Q: What surface of the target does the binder cover?

A: The target is an SCP2 domain-containing protein from Actinomycetes, possibly just one domain of it. The modelled site spans helices, a strand and adjoining loops near the end of the chain. All structures and binding outcomes here are computed predictions, not measurements.

Q: The target sequence is: MGEATALDRSVSCHVRDLDVTFVGRMRDGRIEVHDTLQGPPAEKAQIRLAMTGDDLVALVGGELNFAKAWGSGRVKLEAGFRDLLQLRKLL

The starting nanobody, numbered sequentially along its chain, is: EVQLVESGGGVVQPGGSLRLSCVASRIISSIDAMAWYRQTPGNQRDWLATINDYGFKVYADSVKGRFTVSRDNAKNTVYLQMNSLRPEDTALYYCRDQYYEYWGQGTLVTVSS

The predicted pose of the binder on its target:
Amino acid sequence: MGEATALDRSVSCHVRDLDVTFVGRMRDGRIEVHDTLQGPPAEKAQIRLAMTGDDLVALVGGELNFAKAWGSGRVKLEAGFRDLLQLRKLL
Amino acid sequence: EVQLVESGGGVVQPGGSLRLSCVASRIISSIDAMAWYRQTPGNQRDWLATINDYGFKVYADSVKGRFTVSRDNAKNTVYLQMNSLRPEDTALYYCRDQYYEYWGQGTLVTVSS
Repeated sequence: MGEATALDRSVSCHVRDLDVTFVGRMRDGRIEVHDTLQGPPAEKAQIRLAMTGDDLVALVGGELNFAKAWGSGRVKLEAGFRDLLQLRKLL
Repeated sequence: EVQLVESGGGVVQPGGSLRLSCVASRIISSIDAMAWYRQTPGNQRDWLATINDYGFKVYADSVKGRFTVSRDNAKNTVYLQMNSLRPEDTALYYCRDQYYEYWGQGTLVTVSS
């Protein structure tokens, strides 16, 4: 299996307890943050995440597995139908 | 608004098996993900397993390999098959709608010799 061809999508991450939103893109299995906005997402990203700041830090630090965070309800994930089909391998 | 009813709990010996059921009061296919939790007295509810509407499954490390979650959309039912049960699996078991965050009333599983 060679390097995975990355899903290339806009992404927003609303940090609920801080009420800020990071916006960026997901490419090659990585997220590039392009901007930080006050409040909830202003525009509808293709992939929409919501979590606490502590959970975001834990995910970024590798201490929290994304699939388990989603499964246990710690991270909310919303996406369009086609994007959900592509993401289900990760969940 | 949505009601979830667990059943299938009971008393079983160590090493035994049980299958729990969770029936939803409305069409379960409109629910993105359903999960199983358990609770012992004095403790928080522990997440065990989740299944989404496409059949993707994820498990807590403590039950992986012994428990299997499945769903039957025609019956609006989610199942938890529990094998190789241990005394520490004794708990009140709940199902939960992970999107709307509704809980069932729970079904008791007792594993004792």

Is the Q98L variant a tighter or looser binder?

A: Looser, by prediction. Binder position 98, in CDR3, trades a polar amide for a hydrocarbon. Neither version docks convincingly, so contacts cannot explain the drop.

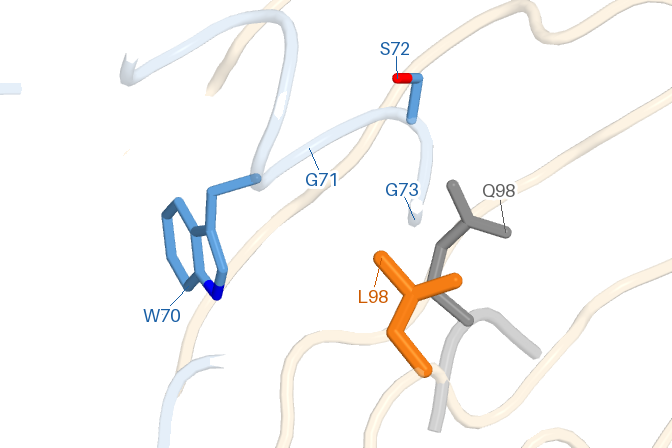
Q98L near target W70, G71, S72 and G73, with the old side chain gray, the new one orange and target residues blue. Each close-up shows one of several predicted models, with close polar atoms joined by dashes; a bond that most other predictions lack is treated as absent in the text.

Q: Should I worry about V58F?

A: Yes, binding is predicted to worsen. This CDR2 side chain grows bulkier, but placement is uncertain before and after, leaving the cause unknown.

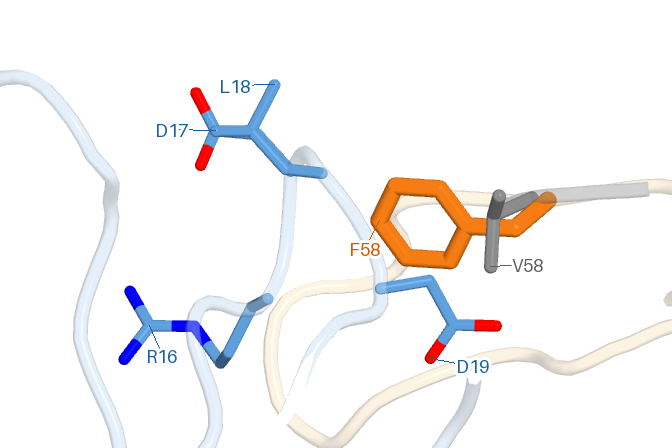
V58F near target R16, D17, L18 and D19, with the old binder laid onto the new pose.

Q: Does D53S push affinity up or down?

A: Up, in the prediction, and it becomes the working design. The binder now docks in a defined way, though S53 in CDR2 has no lasting contact with the target. Removing the negative charge may help indirectly.

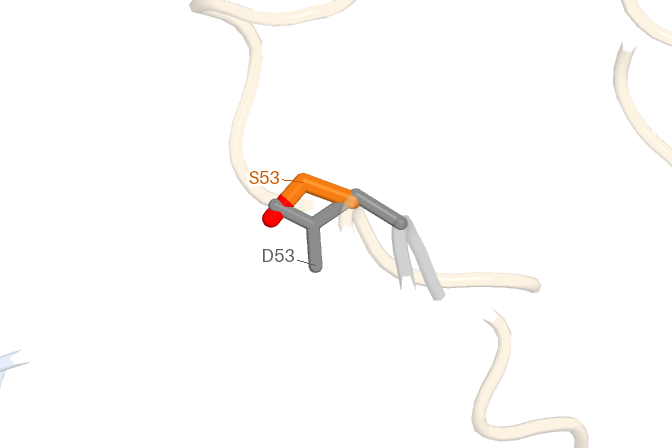
D53S, with no target residue close enough to draw.

Q: Against that working design, is T50D+Y54P tighter or looser?

A: Far looser, as modelled. In CDR2, T50 rests against target W70 and G71 and hydrogen-bonds to the G71 backbone, while Y54 lies on target F81 and L84. The variant has no dependable placement. Either a buried charge or proline's backbone constraint could be responsible.

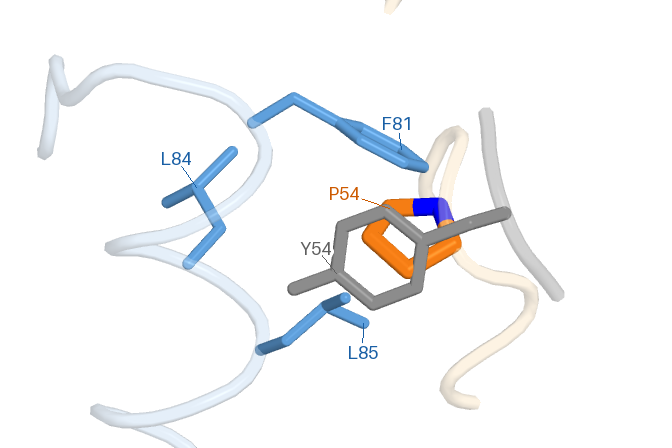
Y54P near target F81, L84 and L85, with the variant laid onto the earlier pose.

Q: Could Y54F harm binding?

A: It is predicted to leave binding about the same, so Y54 stays. Phenylalanine keeps the contacts with target F81 and L84 and adds L85. Tyrosine's hydroxyl seems dispensable on this hydrophobic patch.

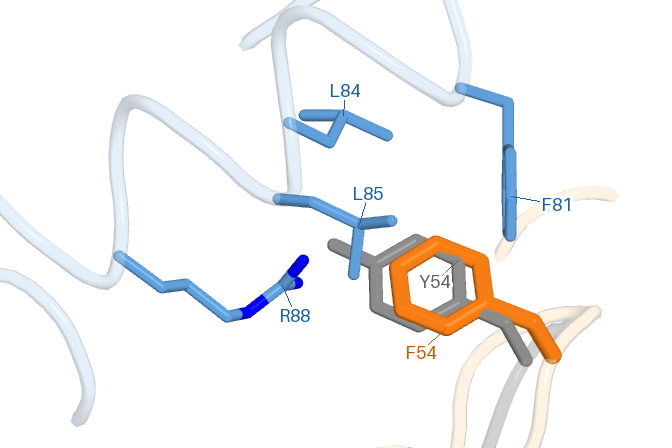
Y54F beside target F81, L84, L85 and R88.

Q: Which way does S29Y+Y54R move affinity?

A: Sharply down in the model, with no reliable docking. S29 in CDR1 has no regular target contact to lose, whereas Y54 meets target F81 and L84. Arginine's charge may suit that patch poorly, but the mutations are not separated.

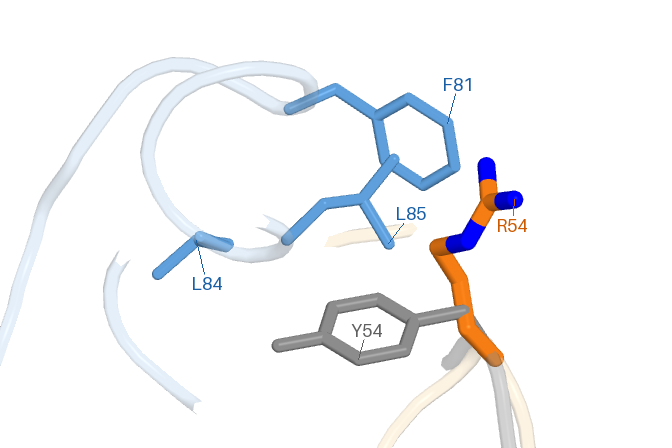
Y54R near target F81, L84 and L85, with the variant laid onto the earlier pose.

Q: Does T50N bind more tightly or more loosely?

A: Much more loosely, by prediction, and the placement becomes uncertain. Asparagine can hydrogen-bond, but its longer, flat amide probably cannot reproduce threonine's fit against target W70 and G71.

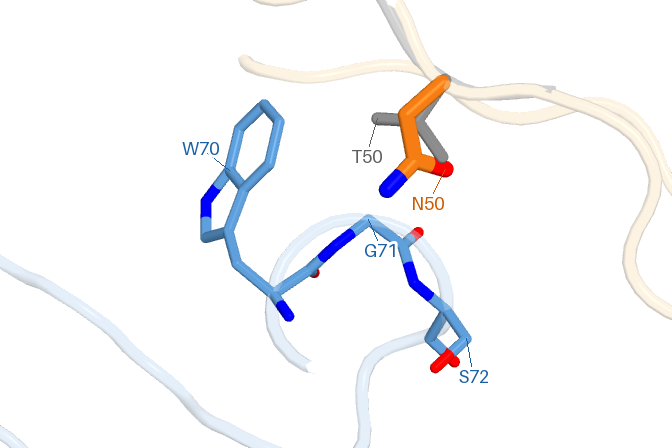
T50N near target W70, G71 and S72, with the variant laid onto the earlier pose.

Q: Is T50I cause for concern?

A: Yes, predicted binding is far worse, without a settled pose. Isoleucine keeps threonine's branching but is larger and lacks the hydroxyl for bonding to target G71. Both size and polarity may matter here.

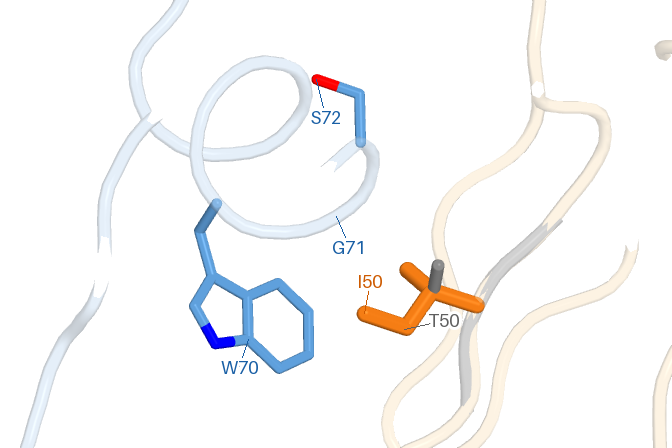
T50I near target W70, G71 and S72, with the variant laid onto the earlier pose.

Q: Does Y54F+F56D raise or lower affinity?

A: It lowers predicted affinity, and docking becomes unreliable. In the working design, Y54 meets target F81 and L84, and F56 in CDR2 sits against target W70 and L91. Since Y54F alone is neutral, the likely cause is aspartate replacing a ring among hydrophobic neighbours.

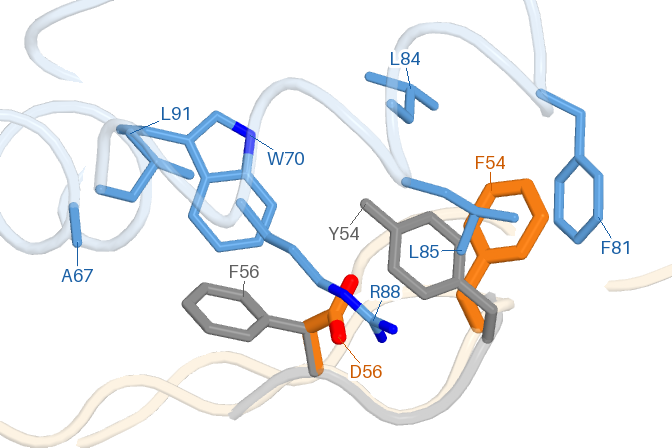
Y54F+F56D near target A67, W70, F81, L84 and L91, with the variant laid onto the earlier pose.

Q: Is A33F tighter or looser?

A: Far looser, as computed. The small methyl of A33, in CDR1, nestles against target W70. With phenylalanine no clear pose emerges, which suggests there is little spare room.

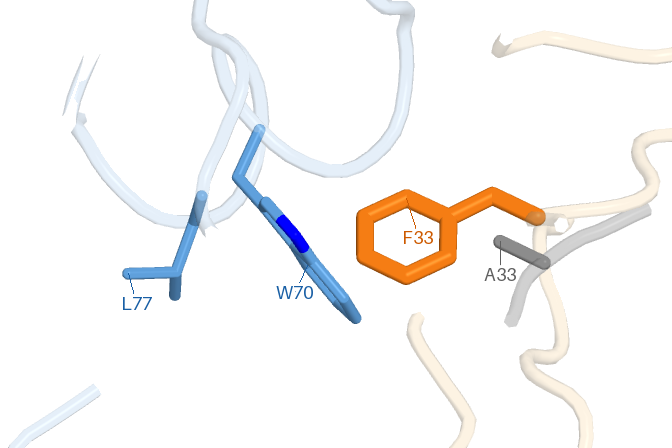
A33F beside target W70 and L77.

Q: Might D32Q+Q98Y damage binding?

A: Yes, it is predicted to weaken. D32 in CDR1 only grazes target W70 and L77, while Q98 hydrogen-bonds to the G71 backbone and, through its own backbone, to target K76. The variant's placement is unclear. Losing the glutamine amide could matter, but D32Q may contribute too.

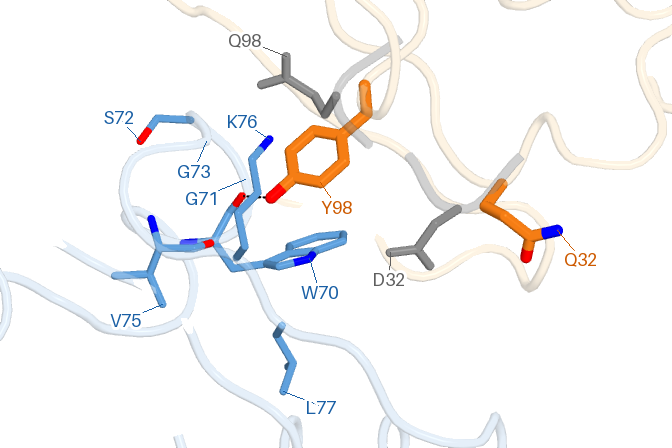
D32Q+Q98Y near target W70, G71, K76 and L77.

Q: Does Y59E send affinity up or down?

A: Neither, the prediction suggests, so Y59 stays. Both tyrosine and glutamate at this CDR2 position merely brush target K68, apparently too lightly for the new opposite charge to help.

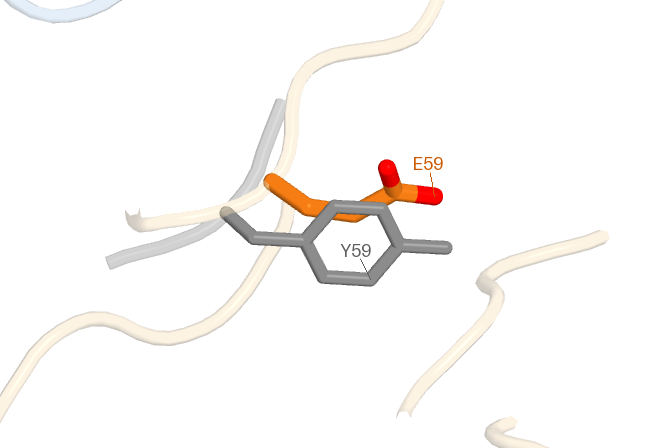
Y59E, with no target residue near enough to draw.

Q: Does A33K+Y99F tighten or loosen binding?

A: It loosens predicted binding greatly, leaving no trustworthy pose. A33 sits against target W70, while Y99 in CDR3 just skims target K76 and E78. Crowding by lysine would agree with A33F, though Y99F is not tested alone.

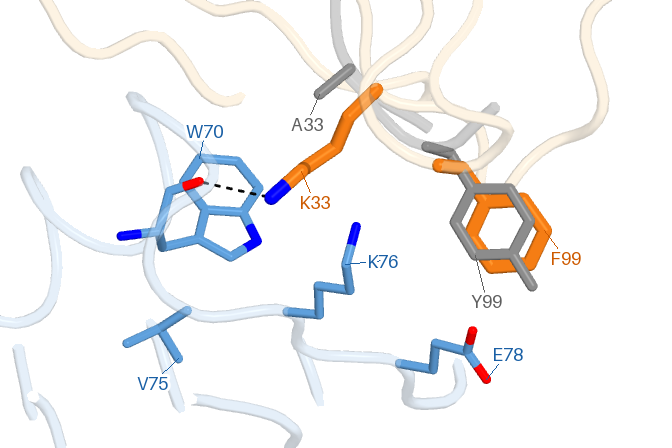
A33K+Y99F near target W70, V75, K76 and E78.

Q: Should T50Y worry me?

A: Yes, binding is expected to be far worse, and defined docking is lost. Tyrosine has a hydroxyl, but carries it beyond a large ring, probably unable to fit where threonine meets target W70 and G71.

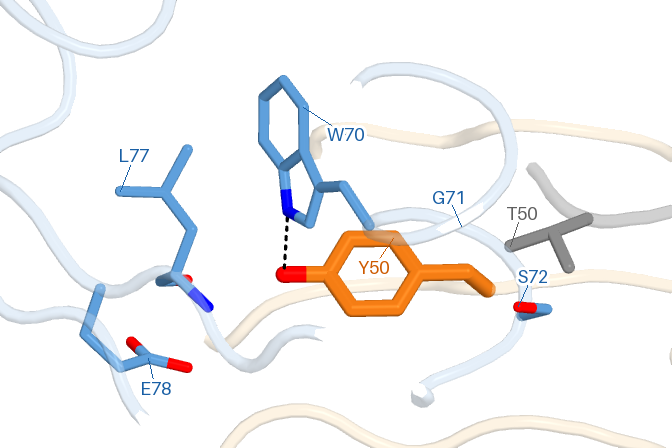
T50Y near target W70, G71, S72, L77 and E78.

Q: Does T50V+F56Y take affinity up or down?

A: Down, as modelled, with uncertain placement. Valine matches threonine's shape but cannot make its hydrogen bond to target G71. Tyrosine adds a polar group where F56 meets target W70 and L91. Either could explain the loss.

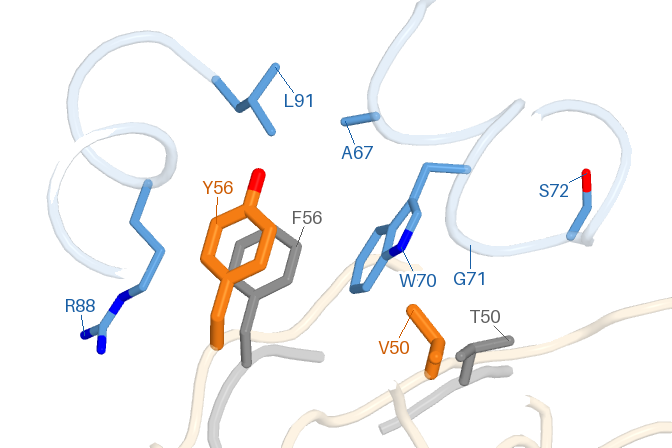
T50V+F56Y near target A67, W70, G71, S72, R88 and L91.

Q: Is Y54T a tighter or looser binder?

A: Far tighter, by prediction, and it joins D53S in the working design. T54 keeps tyrosine's contacts with target F81 and L84, adds L85, and hydrogen-bonds through its backbone to target R88. Binder F56 also reaches target A67, although binder R96 comes near the like-charged target K76. Phenylalanine reaches L85 without benefit, so the gain may come from a smaller side chain letting the loop settle closer.

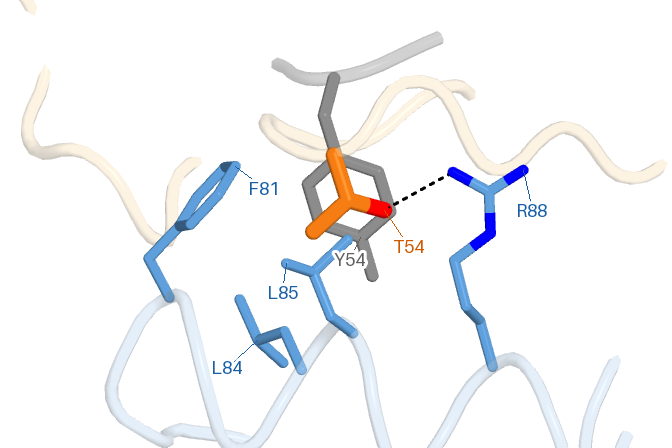
Y54T beside target F81, L84, L85 and R88.

Q: Could Y99I+Y100R hurt binding?

A: No, it is predicted to enhance it, and both mutations are kept. In the working design, Y99 lies against target E78 and hydrogen-bonds to it. I99 keeps the packing, gives up that bond and makes a backbone hydrogen bond to target K76, while Q98 loses its own bond to K76. Binder R96 no longer sits near K76, which may ease repulsion. Position 100, also in CDR3, holds no consistent target contact either way. Neither mutation can be credited alone.

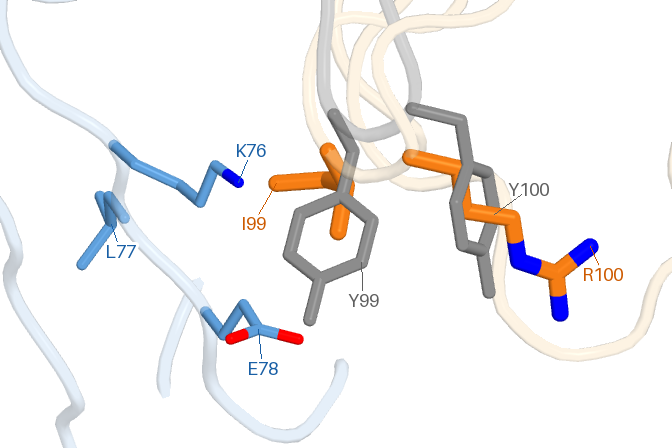
Y99I+Y100R near target K76, L77 and E78.

Q: Which design is best overall?

A: D53S+Y54T+Y99I+Y100R, which is predicted to bind far better than the start and has a confidently modelled interface. Its sequence is: EVQLVESGGGVVQPGGSLRLSCVASRIISSIDAMAWYRQTPGNQRDWLATINSTGFKVYADSVKGRFTVSRDNAKNTVYLQMNSLRPEDTALYYCRDQIREYWGQGTLVTVSS

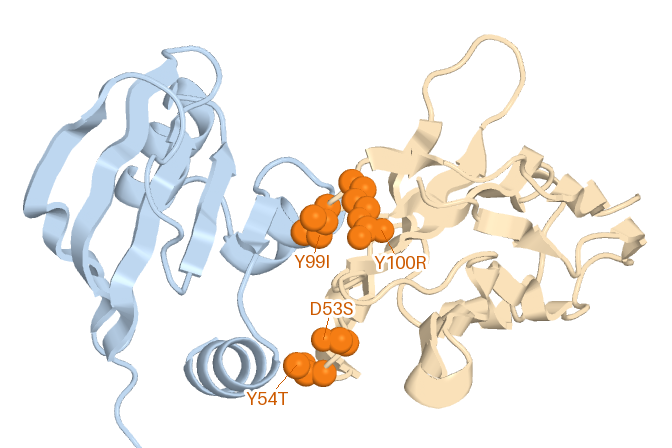
The final complex, with the target pale blue, the binder pale orange and side chains that differ from the start as orange spheres.

Q: What does this target want from a binder?

A: The predictions favor a close fit around target W70, which binder A33, T50, N52, F56 and V58 surround. Keep position 33 small, 50 a threonine and 56 a hydrophobic ring. Binder T50, Q98 and framework W47 hydrogen-bond to the target's G71 backbone, and framework Y37 to that of S72.

At binder position 54, they favor compact threonine, which touches target F81, L84 and L85 and hydrogen-bonds to R88. Serine is preferred to aspartate at 53, and I99, paired with R100, suits the target strand at K76 and E78. Acidic binder residues D61 and E101 form salt bridges with target K68 and K76 respectively, though neither is varied here.

The predictions argue against bulk at 33, any of the tested replacements at 50, and probably charge on the hydrophobic contacts at 54 and 56 or loss of the amide at 98.